# Mutations in a minibinder for a molybdopterin synthase sulfur carrier subunit

The binder covered a largely nonpolar patch of strands and loops, bordered by arginines and histidines, on the molybdopterin synthase sulfur carrier subunit of a Chloroflexota bacterium. All structures and binding outcomes here were predictions drawn from modelled interfaces, not measurements.

Target: MRIKVRGFLTVREVLGGPKELTLEMNEATIAGLLRELSIQFGESFEKMFFDPESGVVNGQVAILVNGRHHSHLPDGLNTVLKDGDDVALFPPIAGG

Starting binder, 89 residues: VNLSPAERRRRERLRALERAIRDGKQPREVAPNFTEEDAEEIREMIREFGAVIEEFRRNPRIDADDFARNAAHLAALIRIATEVAEARQ

Co-folded model of the target and the binder:
Amino acid sequence: MRIKVRGFLTVREVLGGPKELTLEMNEATIAGLLRELSIQFGESFEKMFFDPESGVVNGQVAILVNGRHHSHLPDGLNTVLKDGDDVALFPPIAGG
Amino acid sequence: VNLSPAERRRRERLRALERAIRDGKQPREVAPNFTEEDAEEIREMIREFGAVIEEFRRNPRIDADDFARNAAHLAALIRIATEVAEARQ
């Protein structure tokens, strides 16, 4: 299946510069997509999206699937992606 | 790494914006160098986050403490991106 991935701000830079890329995957959850992106784009992506101590997804990032924040989806990060899904990724925000 | 001068400048601007957000600094101190392409990306981001924030405010399935933390972070991002876009005008 083909997933559209859009990175904003420094996520876009970590993904190599384009506003949008298409990722070919057999099957994936949101978490699986993030793991695949870590493999393809390396430590810079991994450190941004995953907590180095626990290995779980960084609570400071935002992940939208078809315009919905992953915490609004019933299965959260375990949501199964479908062909043509749009995944928007935002960098960690440390609010003041 | 073979970045074009334009790609390198864009990377530097985005890193400066994120540093300002992370450190709680005024984004306007770094924003004057943003291009039209940067402004369009910021407008797209504001549109995306605005819809998400409204859904968070109205969706009863979200844990209230979790919503408040996420909403504050997203609102801070939207506010800063808006200030950067206004500074470019």

Binder helix 3 lay across target Phe8, Phe90 and Leu64, while helix 1 met target Leu9, Thr10 and Ile93. Each mutant was compared with the parent sequence, the best design up to that point. Residues below belong to the binder unless labelled as the target's.

## Mutant 1

Proline in place of Ile62 altered a loop residue resting on target His72. Helix 4 received methionine in place of His73, which had grazed target Gln60 and Ile93, plus leucine in place of Asp66 and isoleucine in place of Val84, neither previously in steady contact.

The mutant ranked better and became the parent sequence. Met73 packed against target Ile93 and Leu66 against target His69, while Pro62 and Asn59 lost contact with target His72. The added nonpolar packing may have outweighed those losses.

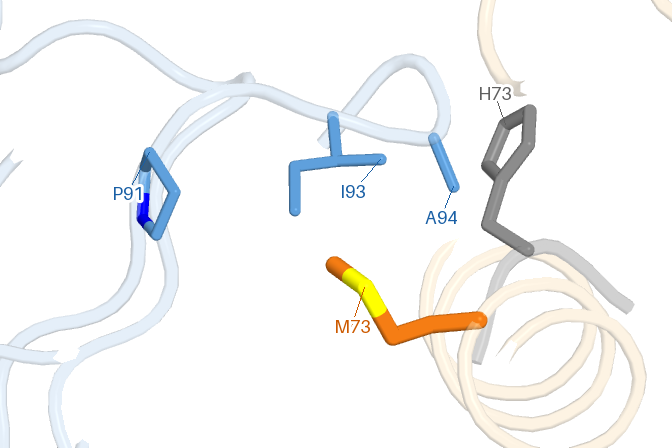
Methionine in place of His73 near target Pro91, Ile93 and Ala94, with the old binder overlaid on the new pose (old side chain gray, new orange, target blue). These views use one predicted model apiece and draw its polar contacts as dashes; the text follows the consensus of the predictions, so the two can differ.

## Mutant 2

Helix 3 received tryptophan in place of Glu41, isoleucine in place of Glu44, valine in place of Met45 and threonine in place of Phe56. The glutamates had formed salt bridges with target Arg12 and Arg6, respectively. Met45 had touched target Phe8, Leu9 and Phe90, and Phe56 target His69 and His72.

The mutant ranked far worse, and no reliable pose emerged. Removing two charge pairs while shrinking two nonpolar side chains probably stripped away too much.

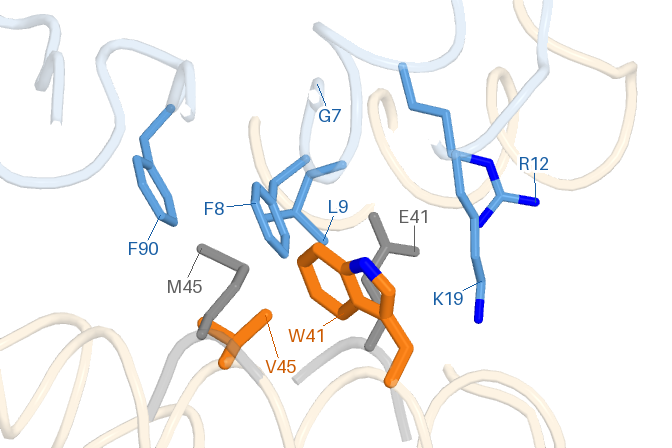
Tryptophan in place of Glu41 and valine in place of Met45, overlaid on the parent pose near target Phe8, Leu9, Arg12 and Phe90.

## Mutant 3

Helix 4 carried threonine in place of Arg69, which had brushed target Gly59, Ala94 and Gly95, and phenylalanine in place of Met73, which had packed on target Ile93.

Predicted binding was essentially unchanged, so the parent sequence stayed. Both new residues touched target Ile93, suggesting that a ring could substitute for methionine in this combination.

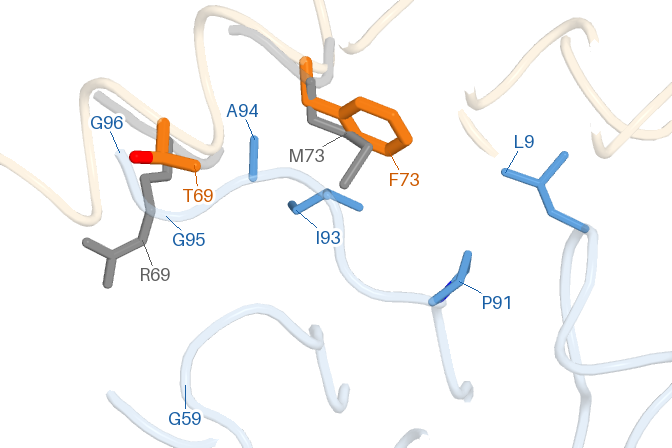
Phenylalanine in place of Met73 and threonine in place of Arg69, near target Pro91, Ile93 and Ala94.

## Mutant 4

Phenylalanine in place of Glu48 changed a helix 3 residue that had paired with target Arg6 and touched target Phe90. Alanine in place of Glu29 lay outside the interface, in helix 2.

The modelled interaction got stronger, and both mutations were carried forward. Phe48 contacted target Arg6, Phe8, Leu64, Gly67, Ala88 and Phe90. Covering this mostly hydrophobic strand surface was probably worth more than the salt bridge, although the mutation was not tested alone.

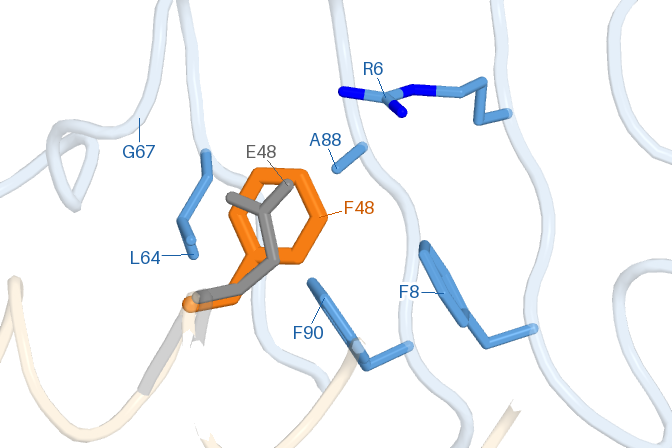
Phenylalanine in place of Glu48, among target Arg6, Phe8, Leu64, Ala88 and Phe90.

## Mutant 5

Helix 1 received methionine in place of Arg10, aspartate in place of Glu18 and glycine in place of Arg22, and helix 4 isoleucine in place of Arg69. Arg10 had paired with target Glu13. Glu18 had hydrogen-bonded to the backbone and side chain of target Thr10 and packed on target Leu9, Pro91 and Ile93. The other two had made only glancing contacts.

This was a much poorer predicted binder, with no dependable placement. Aspartate may have been too short for those hydrogen bonds, and glycine may have loosened the helix.

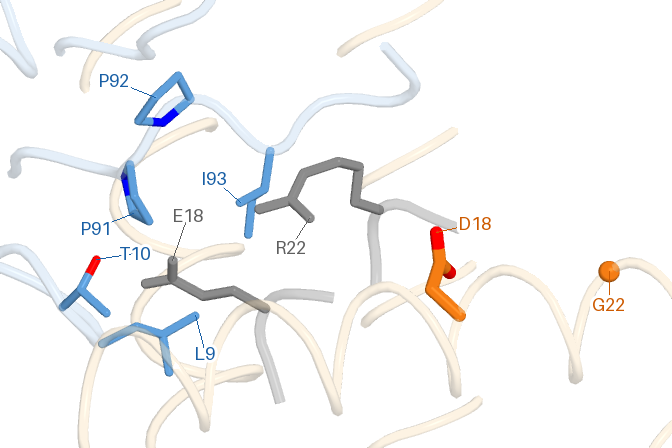
Aspartate in place of Glu18 and glycine in place of Arg22, overlaid on the parent pose near target Thr10, Pro91 and Ile93.

## Mutant 6

Tyrosine in place of Glu18 changed the partner of target Thr10, and histidine in place of Met73 restored the starting residue beside target Ile93.

The pair was predicted to weaken binding greatly, and the pose was uncertain. Histidine had been compatible with the starting complex, so the missing carboxylate at position 18 was the likelier cause.

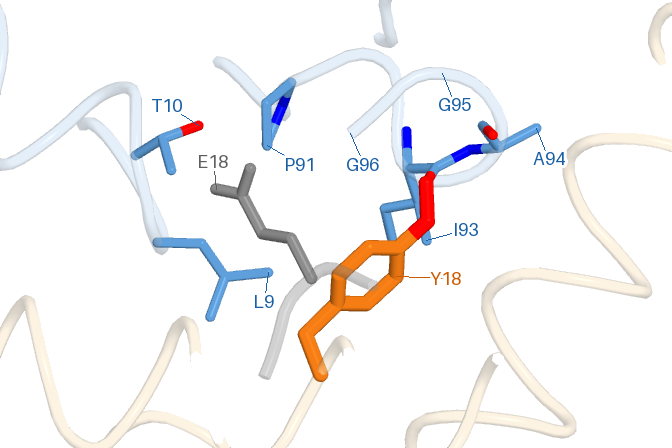
Tyrosine in place of Glu18, near target Leu9, Thr10, Pro91 and Ile93.

## Mutant 7

Helix 1 carried arginine in place of Leu14, which had packed on target Leu9 and Glu13, and valine in place of Leu17, which had skimmed target Leu9. Helix 3 carried lysine in place of Glu55, the partner of target Arg68, and leucine in place of Phe56. Both of those had touched target His72.

The mutant ranked far worse and could not be placed with confidence. Positive charges beside a target leucine and opposite a target arginine were both plausible liabilities.

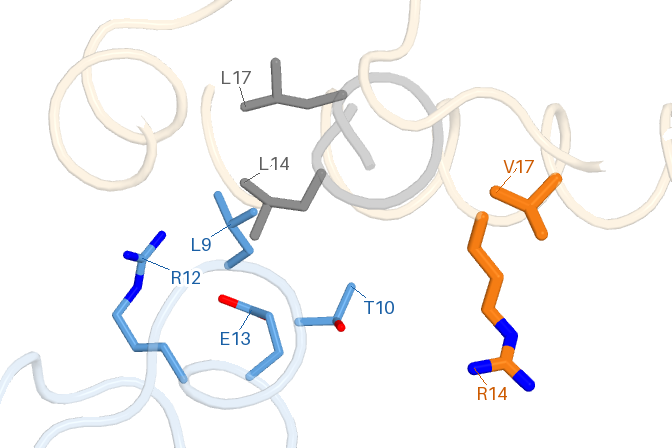
Arginine in place of Leu14 and valine in place of Leu17, overlaid on the parent pose near target Leu9, Arg12 and Glu13.

## Mutant 8

Methionine in place of Arg10 and histidine in place of Ile21 changed residues touching target Glu13 and Ile93, respectively. Isoleucine in place of Met45 and glutamine in place of Phe48 changed two that covered target Phe8 and Phe90.

The modelled interaction got much weaker, leaving no trustworthy pose. Polar side chains at two hydrophobic contacts probably contributed, though the four effects could not be separated.

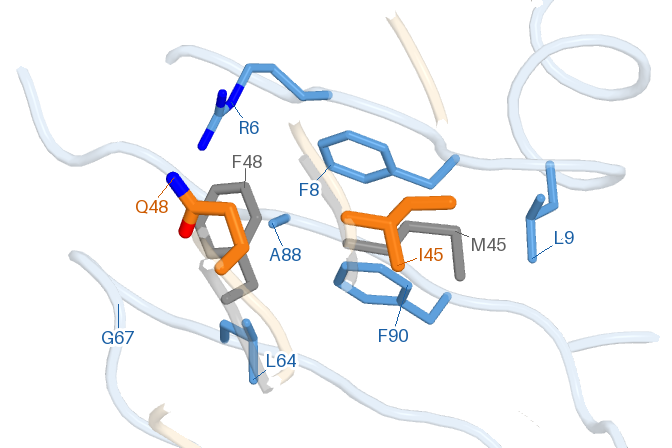
Glutamine in place of Phe48 and isoleucine in place of Met45, near target Phe8, Leu9, Leu64 and Phe90.

## Mutant 9

Tyrosine in place of Glu18, the partner of target Thr10, came with leucine in place of Phe49, which had packed on target Ala62 and Phe90. Methionine in place of Arg15 and lysine in place of Arg22 altered marginal contacts with target Thr10 and Ile93.

The result was a far poorer predicted binder. Met15 packed on target Thr10, and Tyr18 bonded to the backbone of target Pro92, but the hydrogen bonds from position 18 to target Thr10 disappeared. Leu49 no longer reached target Ala62. Either loss could have mattered.

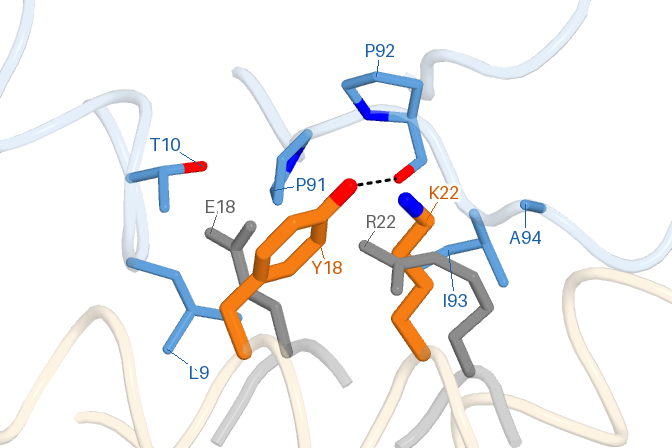
Tyrosine in place of Glu18 and lysine in place of Arg22, near target Thr10, Pro92 and Ala94.

## Mutant 10

Leucine in place of Ile21 changed a contact with target Ile93, and alanine in place of Glu55 one with target Arg68 and His72.

The mutations were predicted to weaken binding. Leu21 still packed on target Ile93, whereas Ala55 only grazed target His72, pointing to the lost salt bridge with target Arg68.

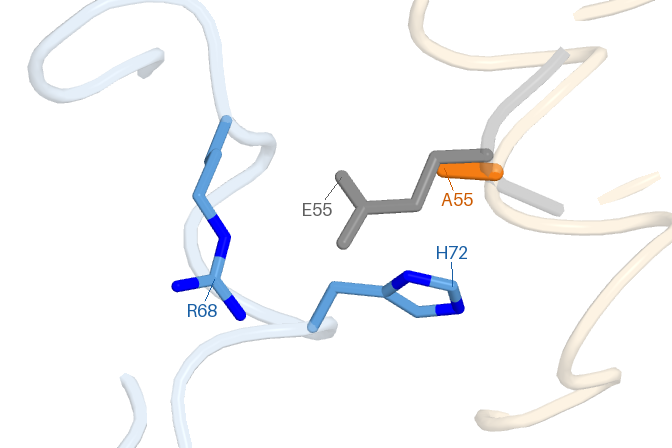
Alanine in place of Glu55, beside target Arg68 and His72.

## Mutant 11

This mutant had valine in place of Arg69, which had lightly touched target Gly59 and Gln60, and leucine in place of Met73, next to target Ile93.

It ranked worse. Val69 packed on target Ala94 and Leu73 on target Ile93, while Leu66 left target His69. With contacts both gained and lost, no clear explanation emerged.

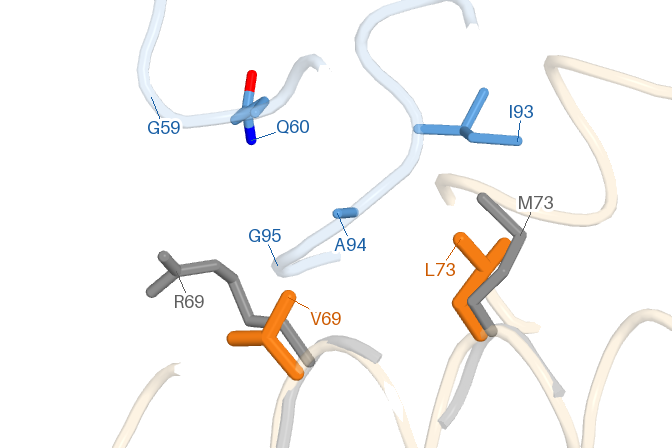
Valine in place of Arg69 and leucine in place of Met73, near target Gln60, Ile93 and Ala94.

## Mutant 12

Aspartate in place of Glu18 shortened the side chain bonded to target Thr10, and tyrosine in place of Phe48 added a hydroxyl to the ring on the target's strands.

The modelled interaction got weaker. Tyr48 kept its neighbours except target Arg6, but Asp18 merely touched target Thr10, without hydrogen bonds. Position 18 therefore seemed to need glutamate's reach as well as its charge.

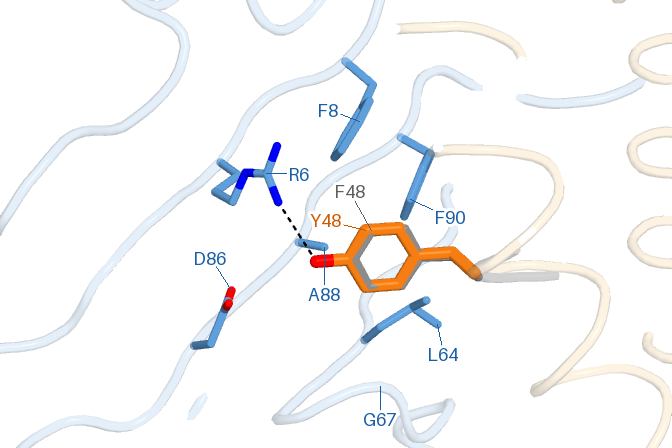
Tyrosine in place of Phe48, among target Arg6, Phe8, Leu64 and Phe90.

## Mutant 13

Lysine in place of Arg61 changed a loop residue that had bonded to the backbone of target Ser71 and packed on target His72. Threonine in place of Ala72, in helix 4, involved no steady contact.

The mutant was a poorer predicted binder. Lys61 preserved both interactions, so the contacts did not explain the decline. Threonine may have suited the helix less than alanine.

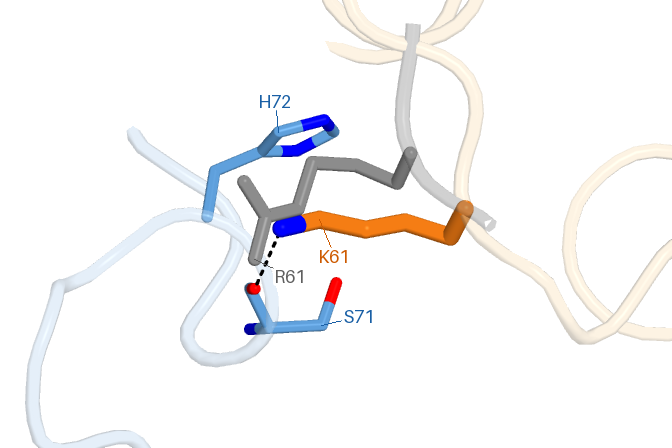
Lysine in place of Arg61, beside target Ser71 and His72.

## Mutant 14

Aspartate in place of Asn59 changed a loop residue with a backbone hydrogen bond to target His72. Methionine in place of Val1, alanine in place of Pro27 and leucine in place of Thr35 affected positions without steady target contacts.

The set was predicted to strengthen binding and entered the parent sequence. Asp59 only brushed target His72, and Arg61 lost its contacts. The interface thus did not explain the gain, which may have arisen within the binder.

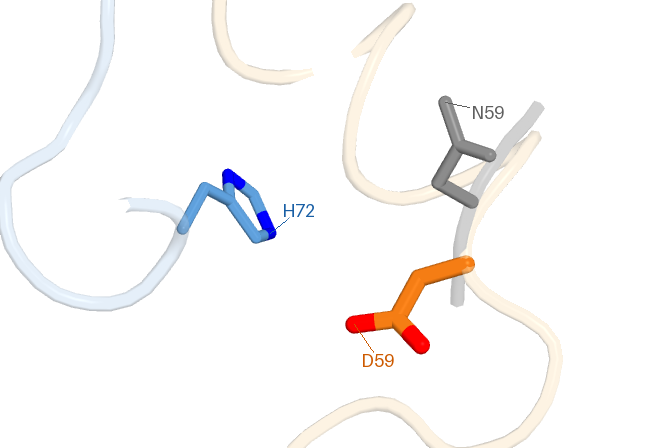
Aspartate in place of Asn59, near target His72.

## Mutant 15

Lysine in place of Arg10 and arginine in place of Glu55 altered the salt-bridge partners of target Glu13 and Arg68, respectively.

The mutant ranked worse. Lys10 kept its bridge, but Arg55 lay against the like-charged target Arg68. Trading attraction for repulsion was the probable cause.

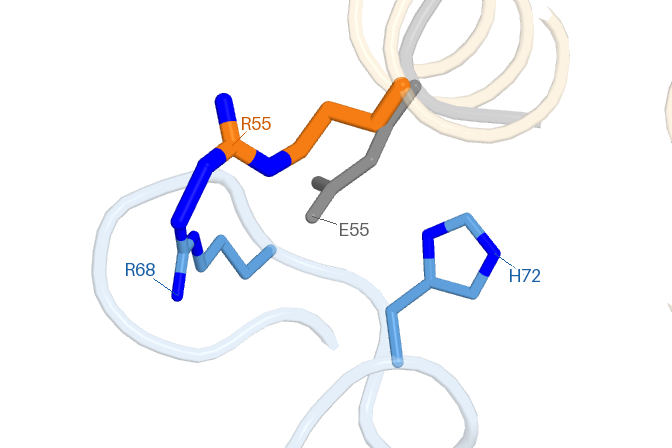
Arginine in place of Glu55, beside target Arg68 and His72.

## Mutant 16

Methionine in place of Glu18 changed the hydrogen-bonding partner of target Thr10, and tryptophan in place of Phe49 enlarged the ring on target Ala62 and Phe90.

The modelled interaction got far weaker. Trp49 retained both neighbours, while Met18 packed on target Thr10 and Pro91 without hydrogen bonds. Length without a carboxylate appeared insufficient, although the larger ring may also have interfered.

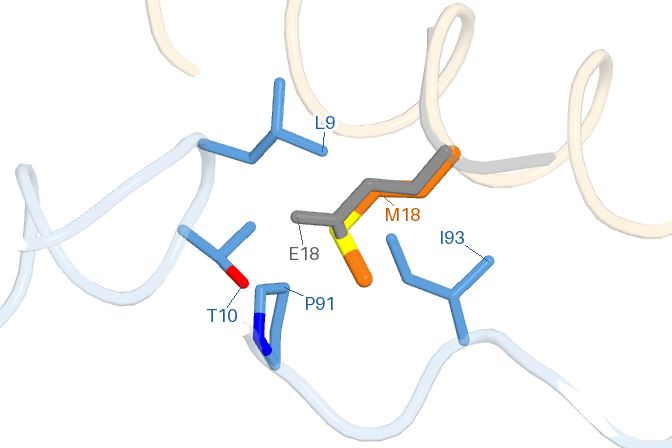
Methionine in place of Glu18, near target Leu9, Thr10, Pro91 and Ile93.

## Mutant 17

Alanine in place of Arg22, which had packed on target Ile93, accompanied proline in place of Glu41. That glutamate had touched target Phe8, bonded to the backbone of target Leu9 and paired with target Arg12.

These mutations were predicted to weaken binding sharply. Ala22 still met target Ile93, but Pro41 only grazed target Phe8. Proline removed both polar links and may have distorted helix 3.

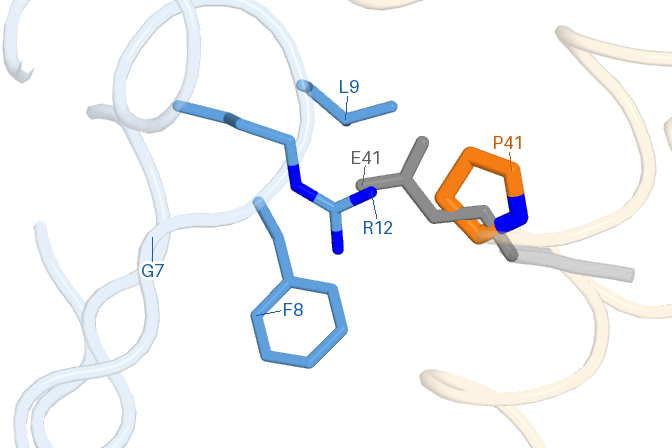
Proline in place of Glu41, near target Phe8, Leu9 and Arg12.

## Mutant 18

Alanine in place of Arg22, beside target Ile93, was paired with arginine in place of Glu86, a helix 4 residue outside the interface.

The mutant was a better predicted binder, and both mutations were kept. Ala22 lightly touched target Ile93, Ala94 and Gly95, while Arg11 gained packing and a backbone hydrogen bond with target Glu13. Neither mutation could be credited alone, but the result further implicated proline in mutant 17.

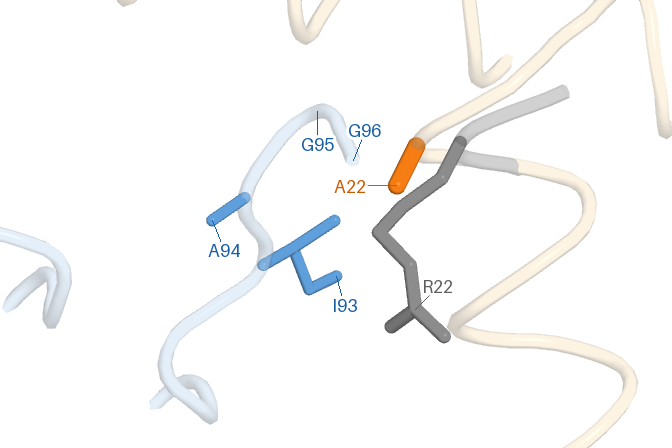
Alanine in place of Arg22, near target Ile93, Ala94 and Gly95.

## The final design and what the target favored

Mutant 18, which also carried the mutations of mutants 1, 4 and 14, was the best overall. It ranked far better than the start and had a confidently predicted interface.

Final binder: MNLSPAERRRRERLRALERAIADGKQARAVAPNFLEEDAEEIREMIRFFGAVIEEFRRDPRPDADLFARNAAMLAALIRIATEIARARQ

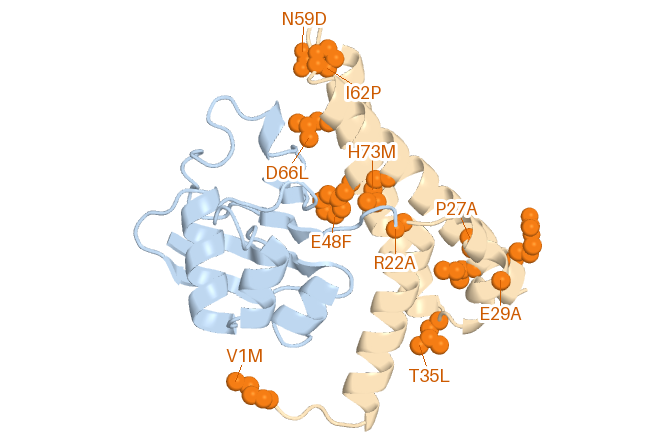
The final complex, with the target pale blue, the binder pale orange and side chains differing from the start as orange spheres.

The predictions favored a hydrophobic centre on helix 3. Met45, Phe48 and Phe49 surrounded target Phe90, with Phe48 also covering target Phe8 and Leu64. Val52 and Phe56 extended the packing to target His69 and His72. On the other side, nonpolar Leu14 met target Leu9, and Ile21 and Met73 met target Ile93.

Around that centre, the predictions favored glutamates: Glu18 for hydrogen bonds to target Thr10, Glu41 for target Arg12 and the backbone of target Leu9, Glu44 for target Arg6, and Glu55 for target Arg68. Arg10 supplied a positive partner for target Glu13. Every mutant lacking Glu18, Glu41 or Glu55 ranked worse, though each carried other mutations too. On that evidence, the predictions argued against replacing these glutamates, placing positive charge opposite target Arg68, putting proline at position 41, or making the central side chains smaller or polar.